A binder for this site has to solve two chemical problems at once: satisfying the backbone hydrogen bonds of an exposed strand edge, and covering the hydrophobic face of a neighbouring helix that is bordered by charged side chains. The target was an NADPH-dependent FMN reductase-like domain-containing protein from Thermodesulfobacteriota, possibly one domain of it.

Target sequence: MSKRIVIVHGAPRKKGNTRAVTRLAAEAARREGAVVTEIDVTKLAFSTPGCIGCAQCQQSDTYECTLGDELARSVATLAEYDVIVFSTPLYWWSYSAQLKMFIDRMYSLCKFSDEEGIRSVVSGKTLALIATAGGPMQDNLEVLESQLRNPAAMLGCSFASCLFPDVRMEAGDLKNDPLAAERAQAFGRLLAS

Starting minibinder, 63 residues: MSYISIQLSKEELKKKAKSLYEFAKKEGFKVEVPISEDKVVEAKSKEELLELAKDGRIRIYLN

Modelled complex:
Amino acid sequence: MSKRIVIVHGAPRKKGNTRAVTRLAAEAARREGAVVTEIDVTKLAFSTPGCIGCAQCQQSDTYECTLGDELARSVATLAEYDVIVFSTPLYWWSYSAQLKMFIDRMYSLCKFSDEEGIRSVVSGKTLALIATAGGPMQDNLEVLESQLRNPAAMLGCSFASCLFPDVRMEAGDLKNDPLAAERAQAFGRLLAS
Amino acid sequence: MSYISIQLSKEELKKKAKSLYEFAKKEGFKVEVPISEDKVVEAKSKEELLELAKDGRIRIYLN
Repeated sequence: MSKRIVIVHGAPRKKGNTRAVTRLAAEAARREGAVVTEIDVTKLAFSTPGCIGCAQCQQSDTYECTLGDELARSVATLAEYDVIVFSTPLYWWSYSAQLKMFIDRMYSLCKFSDEEGIRSVVSGKTLALIATAGGPMQDNLEVLESQLRNPAAMLGCSFASCLFPDVRMEAGDLKNDPLAAERAQAFGRLLAS
Repeated sequence: MSYISIQLSKEELKKKAKSLYEFAKKEGFKVEVPISEDKVVEAKSKEELLELAKDGRIRIYLN
């Protein structure tokens, strides 16, 4: 059975380094037989940014945000995939703002209960992170990484990351670095395996 | 030196350790386990990977 992979693009710049290396991972995964679907968060319509804390998703019998906008519907589709990849530059120790809006709606993928704990519609899946930064791994990219690794554990997901520190080259040129290209391609093969 | 970072639950580690090691070996990559704040140890077999990675943390190093 081939893996179904969704890539959630959080990078606002379509020609930037993050999208460039993410495409290399996607192409490698496809060559391994994975079915890769892509969501561009910057193109999703929403009635309000992120989560408004209404908790209506906790009262329903489905795993979706009840705001019903395109953002809500896109988050709900994550349950259809085996591997969910978040792709983002590091902006101020975290995800891009655009991706954070999407991630906030993931509250709708769980039901929280005192008696039964957390039920997650994405349990057993892999959550993955591809991220680029001008700065280092330590106290920088690792901070971003923990923001997905920790929730992955709570959601019952395996976690994998492919991080690109110390990026100094112009937009898009990271894909031409042989070491970065090999890393991205190996990650794509891993996710498809 | 670059690596791919992986975190598995105890259940996933038991299920996936062998196939993960085989993936790395097929690709020519080293598999290492951070066993303390400062120390990382290479796993030399699928069985050793399972024994070393009790907290589920694995690194696959690309040469």

All structures and outcomes here were computed with a structural model, so they are plausible predictions that no measurement has verified.

Residues numbered above 100 belong to the target and the rest to the binder. At the start, the binder's first strand paired with the target's through the backbones of S5 and Q7, while I4, I6, F23, F29 and L62 lay against the target helix carrying E182 to L190. Each step was made on the running best and compared with it.

## Step 1: positions 2 and 10

The changes were S to N at position 2 and K to R at position 10. S2, in the N-terminal loop, had hydrogen-bonded to R183 and rested against it, while K10 in the first helix had no lasting target contact. Predicted affinity rose, and both changes were carried forward.

N2 kept the hydrogen bond and R10 stayed off the target, while M1 met M137 and L8 met S158. The amide may have seated the strand better, but neither change was tested alone.

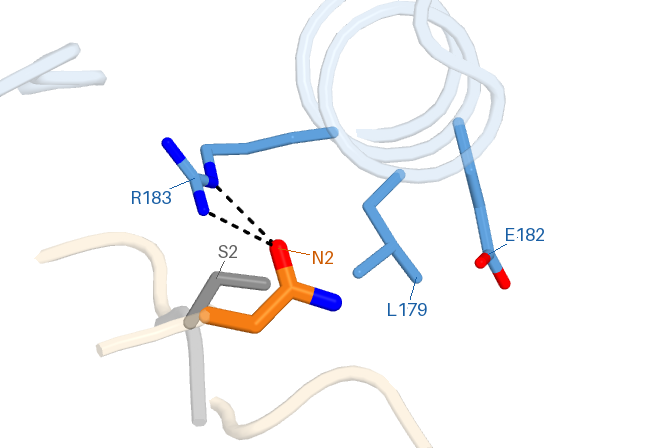
S to N at position 2 near target L179, E182 and R183, with the old side chain gray, the new one orange and target residues blue. These views use one predicted model apiece and draw its polar contacts as dashes; the description keeps to bonds found in a majority of the models.

## Step 2: positions 2 and 16

N to S at position 2 was combined with K to M at position 16. N2 had hydrogen-bonded to R183, and K16 in the first helix had grazed T126 and S158. The result was a large predicted loss, and the pair was dropped.

S2 still bonded to R183, but M16 made no stable contact and M1 left M137. Losing the lysine's polar tip near the target's hydroxyls may have added to any cost of restoring serine.

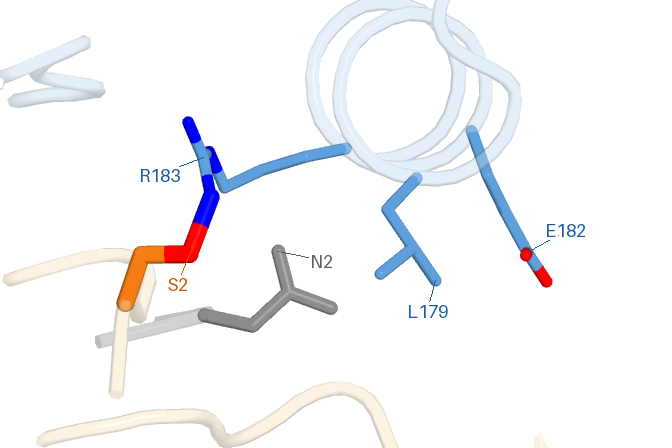
N to S at position 2, with target L179, E182 and R183.

## Step 3: positions 7 and 40

Next came Q to E at position 7 and V to I at position 40. Q7 had lain against R149 and F159, whereas V40 in the third strand was not part of the interface. Predicted affinity hardly moved, so the running best stood.

E7 kept those contacts and added a salt bridge to R149, I40 remained uninvolved, and M1 lost M137. A surface ion pair may barely repay the cost of taking water from its charges.

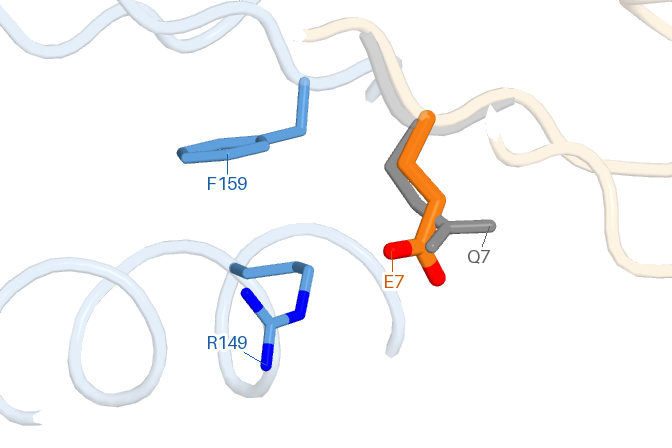
Q to E at position 7, with target R149 and F159.

## Step 4: positions 7 and 29

This step made Q to G at position 7, removing the side chain beside R149 and F159, and F to L at position 29, a loop residue resting on A186. The calculation was essentially indifferent, and neither change was kept.

G7 preserved the backbone bond to F159, L29 fell short of A186, and N2 settled against R183. Glutamine's side chain had probably contributed little.

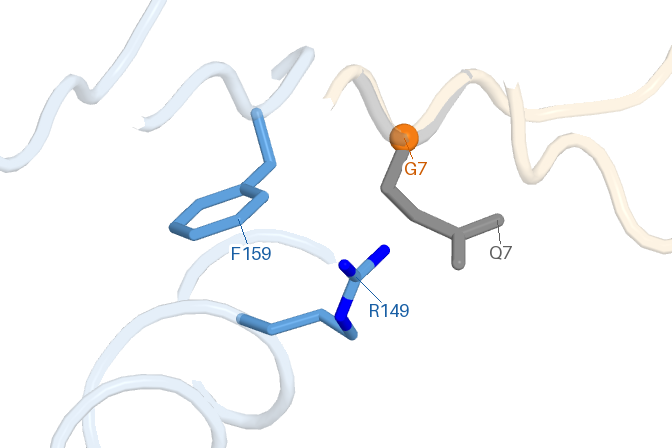
Q to G at position 7, with target R149 and F159.

## Step 5: position 7

The only change was Q to Y at position 7, again replacing the glutamine that touched R149 and F159. This design outperformed the running best in silico and took its place.

Y7 retained the earlier contacts and also reached E145, lying against it and forming a hydrogen bond. The broad, rigid ring likely covered this patch better than a flexible chain could.

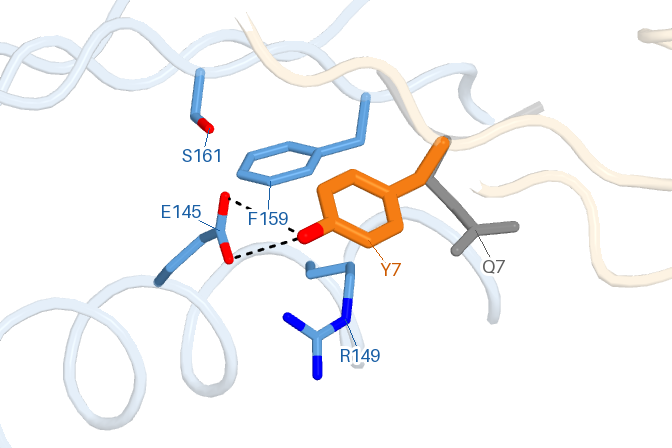
Q to Y at position 7, with target E145, R149, F159 and S161.

## Step 6: positions 6 and 12

I to P at position 6 came with E to Q at position 12. I6 had sat against L190, and E12 in the first helix had leaned on S158, hydrogen-bonding to its side chain and backbone. Predicted affinity fell, and the variant was set aside.

P6 only brushed F159 and A160, and Y7 lost E145. Q12 stayed against S158 but bonded to the backbone of C157. Proline is the likelier culprit, since it both distorts strands and removed the contact with L190.

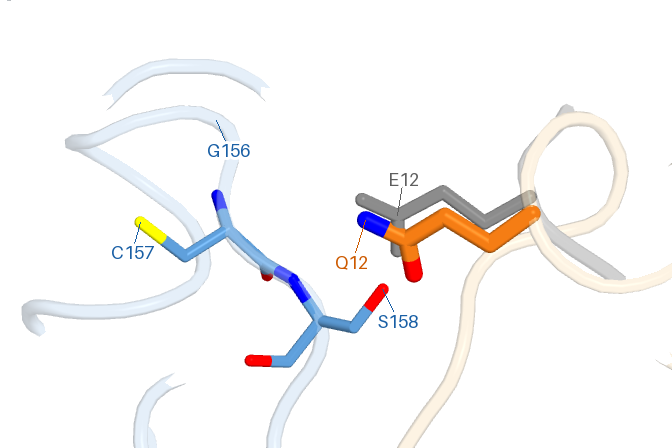
E to Q at position 12, with target G156, C157 and S158.

## Step 7: position 62

L to W at position 62 replaced a C-terminal loop leucine nestled against E182, R183 and A186. The calculation disfavored it, so leucine stayed.

W62 touched the same residues and added a hydrogen bond to E182, while the backbone of M1 bonded to R183. These contacts do not explain the loss, though the bulky indole may have fitted awkwardly.

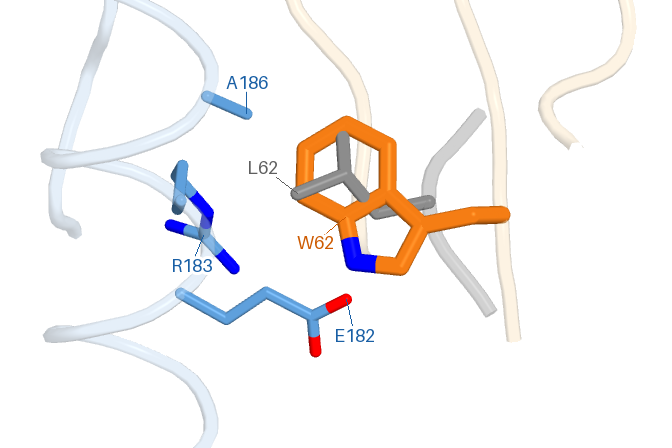
L to W at position 62, with target E182, R183 and A186.

## Step 8: position 62

The same leucine, against E182, R183 and A186, was changed by L to Y at position 62. Predicted affinity fell sharply, leaving the running best in place.

Y62 lay on E182 and R183 but missed A186, and both it and the M1 backbone hydrogen-bonded to R183. As with tryptophan, new polar bonds apparently could not replace leucine's fit.

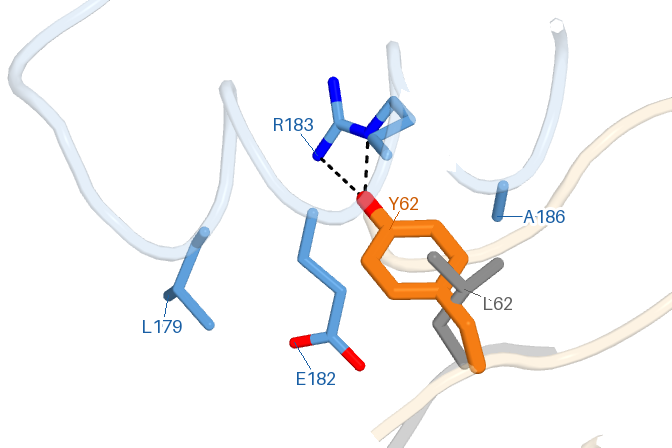
L to Y at position 62, with target L179, E182, R183 and A186.

## Step 9: positions 1 and 12

M to E at position 1 was paired with E to Q at position 12. The terminal M1 had only skimmed R183, while E12 had hydrogen-bonded to S158. A predicted gain followed, and this became the running best.

E1 also just skimmed R183, and Q12 rested on S158 while bonding to the backbone of G156. Either a loose attraction between E1 and R183 or the neutral amide near the target backbone could have helped. The result also strengthened the suspicion of proline in step 6.

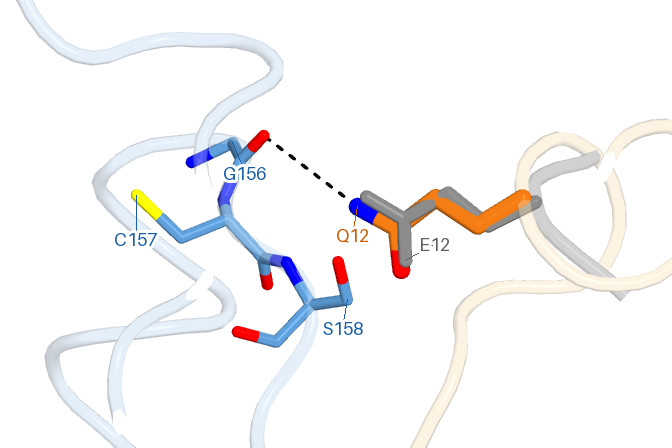
E to Q at position 12, with target G156, C157 and S158.

## Step 10: positions 6 and 62

The changes were I to D at position 6, which had touched L190, and L to K at position 62, which had touched E182, R183 and A186. The pair was strongly disfavored by the calculation and discarded.

The model could not place the binder reliably, so no new contacts could be read. Putting charges at two hydrophobic contact points probably carried a heavy desolvation cost.

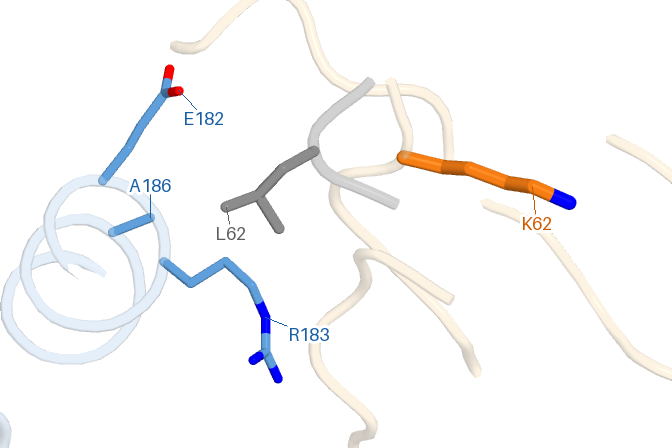
L to K at position 62, with target E182, R183 and A186.

## Step 11: positions 7 and 8

Two strand neighbours changed, Y to H at position 7 and L to I at position 8. Y7 had spanned E145, R149 and F159, and L8 had rested on S158. The variant underperformed in silico and was not kept.

H7 held R149 and F159 but no longer reached E145. I8 still touched S158, yet I6 came away from L190. The smaller ring, a shift caused by isoleucine's branching, or both may have been responsible.

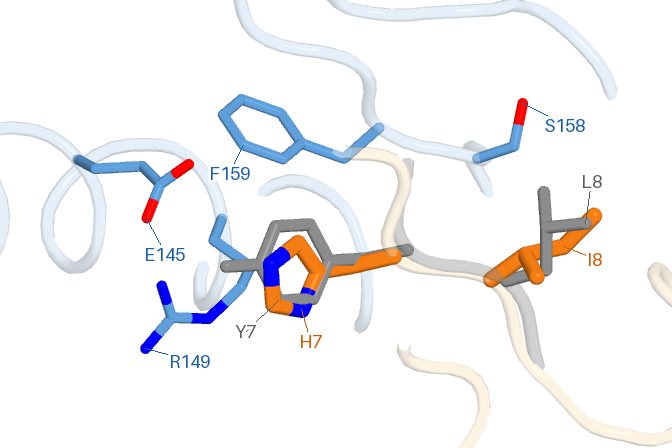
Y to H at position 7 and L to I at position 8, with target E145, R149, S158 and F159.

## Step 12: positions 2 and 62

N to Y at position 2 accompanied L to I at position 62. N2 had hydrogen-bonded to R183, and L62 had covered E182, R183 and A186. This gave a predicted loss, and the running best was unchanged.

Y2 lay against L179 and R183 without the hydrogen bond, and I62 missed A186. Either missing contact could account for the decline.

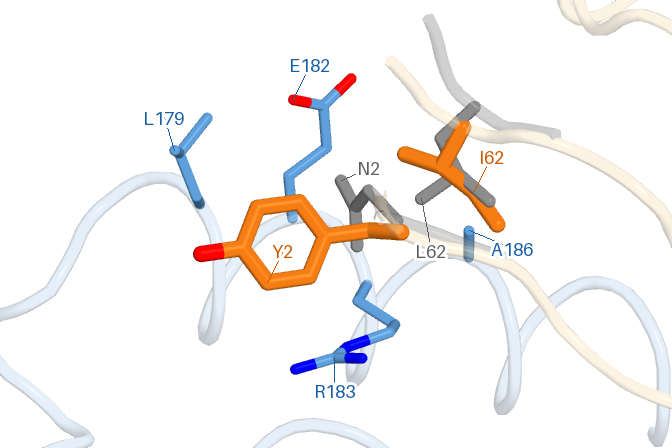
L to I at position 62 and N to Y at position 2, with target L179, E182, R183 and A186.

## Step 13: positions 8 and 62

This step joined L to V at position 8, beside S158, with L to F at position 62, beside E182, R183 and A186. Predicted affinity fell steeply, and both leucines were retained.

V8 scarcely reached S158, F62 missed A186, and K16 lost a hydrogen bond it had by then formed with S158. The result resembled those of the other aromatics at position 62, although the shorter valine may have contributed.

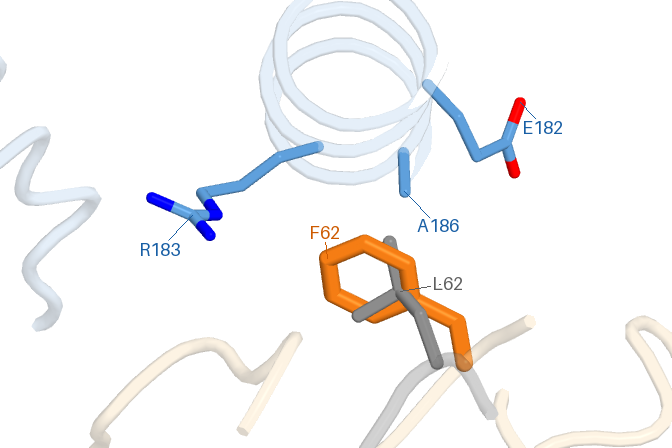
L to F at position 62, with target E182, R183 and A186.

## Step 14: positions 8 and 29

L to I at position 8 was made with F to A at position 29, whose old side chains had touched S158 and A186 respectively. The calculation disfavored the pair, which was dropped.

I8 only grazed S158, and A29 had no lasting contact. N2, Y7 and Q12 also eased away from R183, E145 and S158, suggesting a general loosening that cannot be assigned to either change.

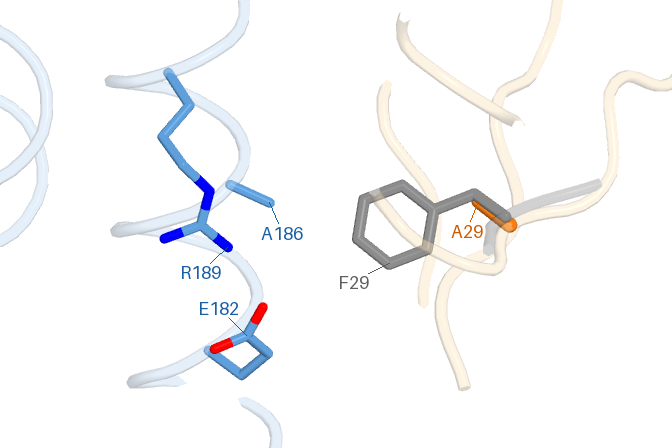
F to A at position 29, with target E182, A186 and R189.

## Step 15: positions 3 and 5

The first strand received Y to K at position 3 and S to V at position 5. Y3 had lightly touched M137 and R183, and S5 had paired its backbone with S161. The design underperformed by a wide margin in silico and went no further.

V5 kept that pairing and K3 added a backbone bond to L163. I4 met R183, R57 met A153, and R59 formed a salt bridge with E145. However, N2 lost its bond to R183 and Y7 lost E145, so the binder may have shifted into a less favorable seat.

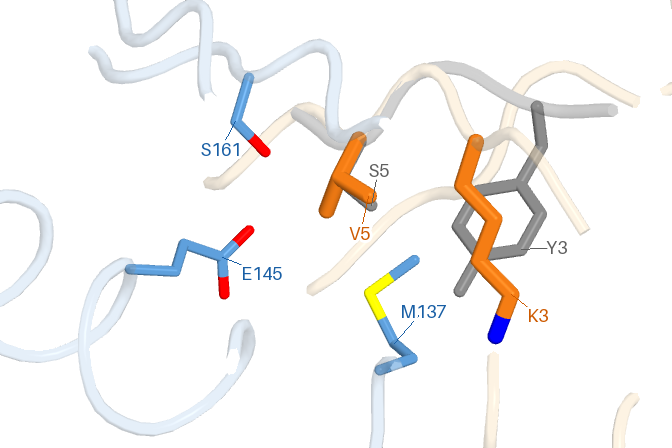
S to V at position 5 and Y to K at position 3, with target M137, E145 and S161.

## Step 16: position 29

F to W at position 29 enlarged the ring that rested on A186. Predicted affinity fell, so phenylalanine remained.

W29 still touched A186, N2 gained a hydrogen bond to E182, and F23 reached S193, but E27 no longer lay against R189. The extra bulk may have nudged the binder's first helix, though the contacts give no clear explanation.

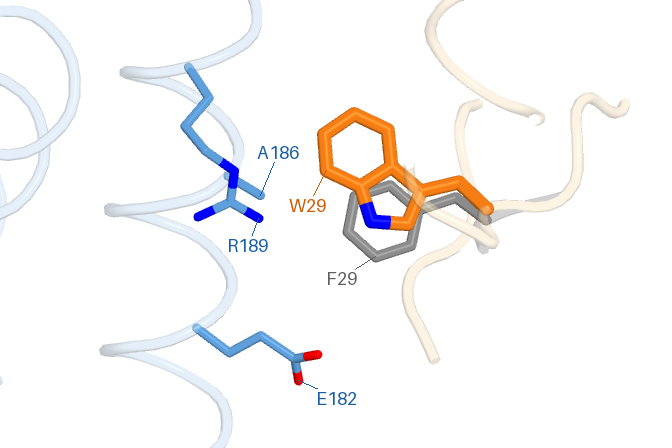
F to W at position 29, with target E182, A186 and R189.

## Step 17: positions 7 and 20

Y to F at position 7 was combined with L to I at position 20. Y7 had hydrogen-bonded to E145, and L20 in the first helix had just brushed L190. Predicted affinity stayed about level, and the running best was kept.

F7 covered E145, R149 and F159 without the side-chain hydrogen bond, and I20 made no stable contact. This suggests that tyrosine's ring mattered more than its hydroxyl.

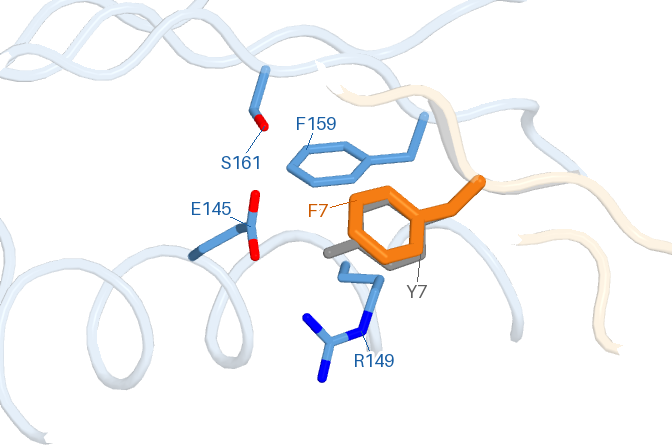
Y to F at position 7, with target E145, R149, F159 and S161.

## The best design

The design from step 9 was the best overall, with a large predicted gain over the start and a confidently modelled interface. It carried M to E at position 1, S to N at position 2, Q to Y at position 7, K to R at position 10 and E to Q at position 12.

Final sequence: ENYISIYLSREQLKKKAKSLYEFAKKEGFKVEVPISEDKVVEAKSKEELLELAKDGRIRIYLN

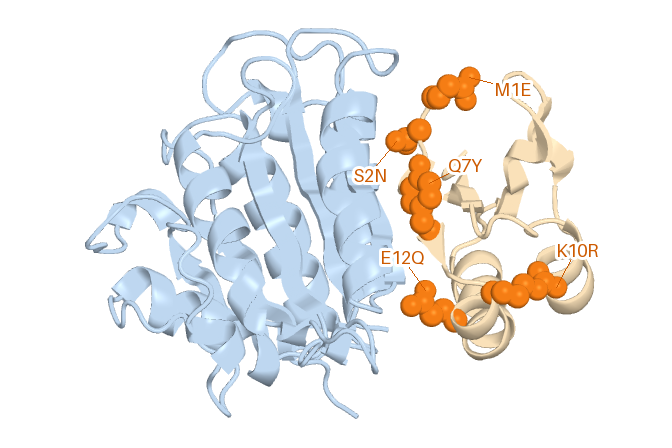
The final complex, with the target pale blue, the binder pale orange and side chains that differ from the start as orange spheres.

## What this target wants

The predictions favor a binder strand whose backbone pairs with S161 and F159 at positions 5 and 7, with tyrosine or phenylalanine at position 7 reaching across R149 to E145. Against the target helix they favor hydrophobic side chains: I4 on A186 and F187, I6 and F23 on L190, and F29 and L62 on A186. Leucine looked particularly well suited to position 62, where every design with a replacement lost predicted affinity.

Polar residues lined the rim of the best model, with N2 at R183, Q12 at the G156 backbone, K16 at S158 beside L8, and E27 at R189, although their separate contributions were not isolated.

The predictions argue against aromatics at position 62 and tryptophan at position 29. Less directly, paired changes argue against proline at position 6, charges at positions 6 and 62, valine or isoleucine at position 8, and altering Y3 and S5 together. Overall, they appear to favor a good side-chain fit over extra hydrogen bonds or salt bridges.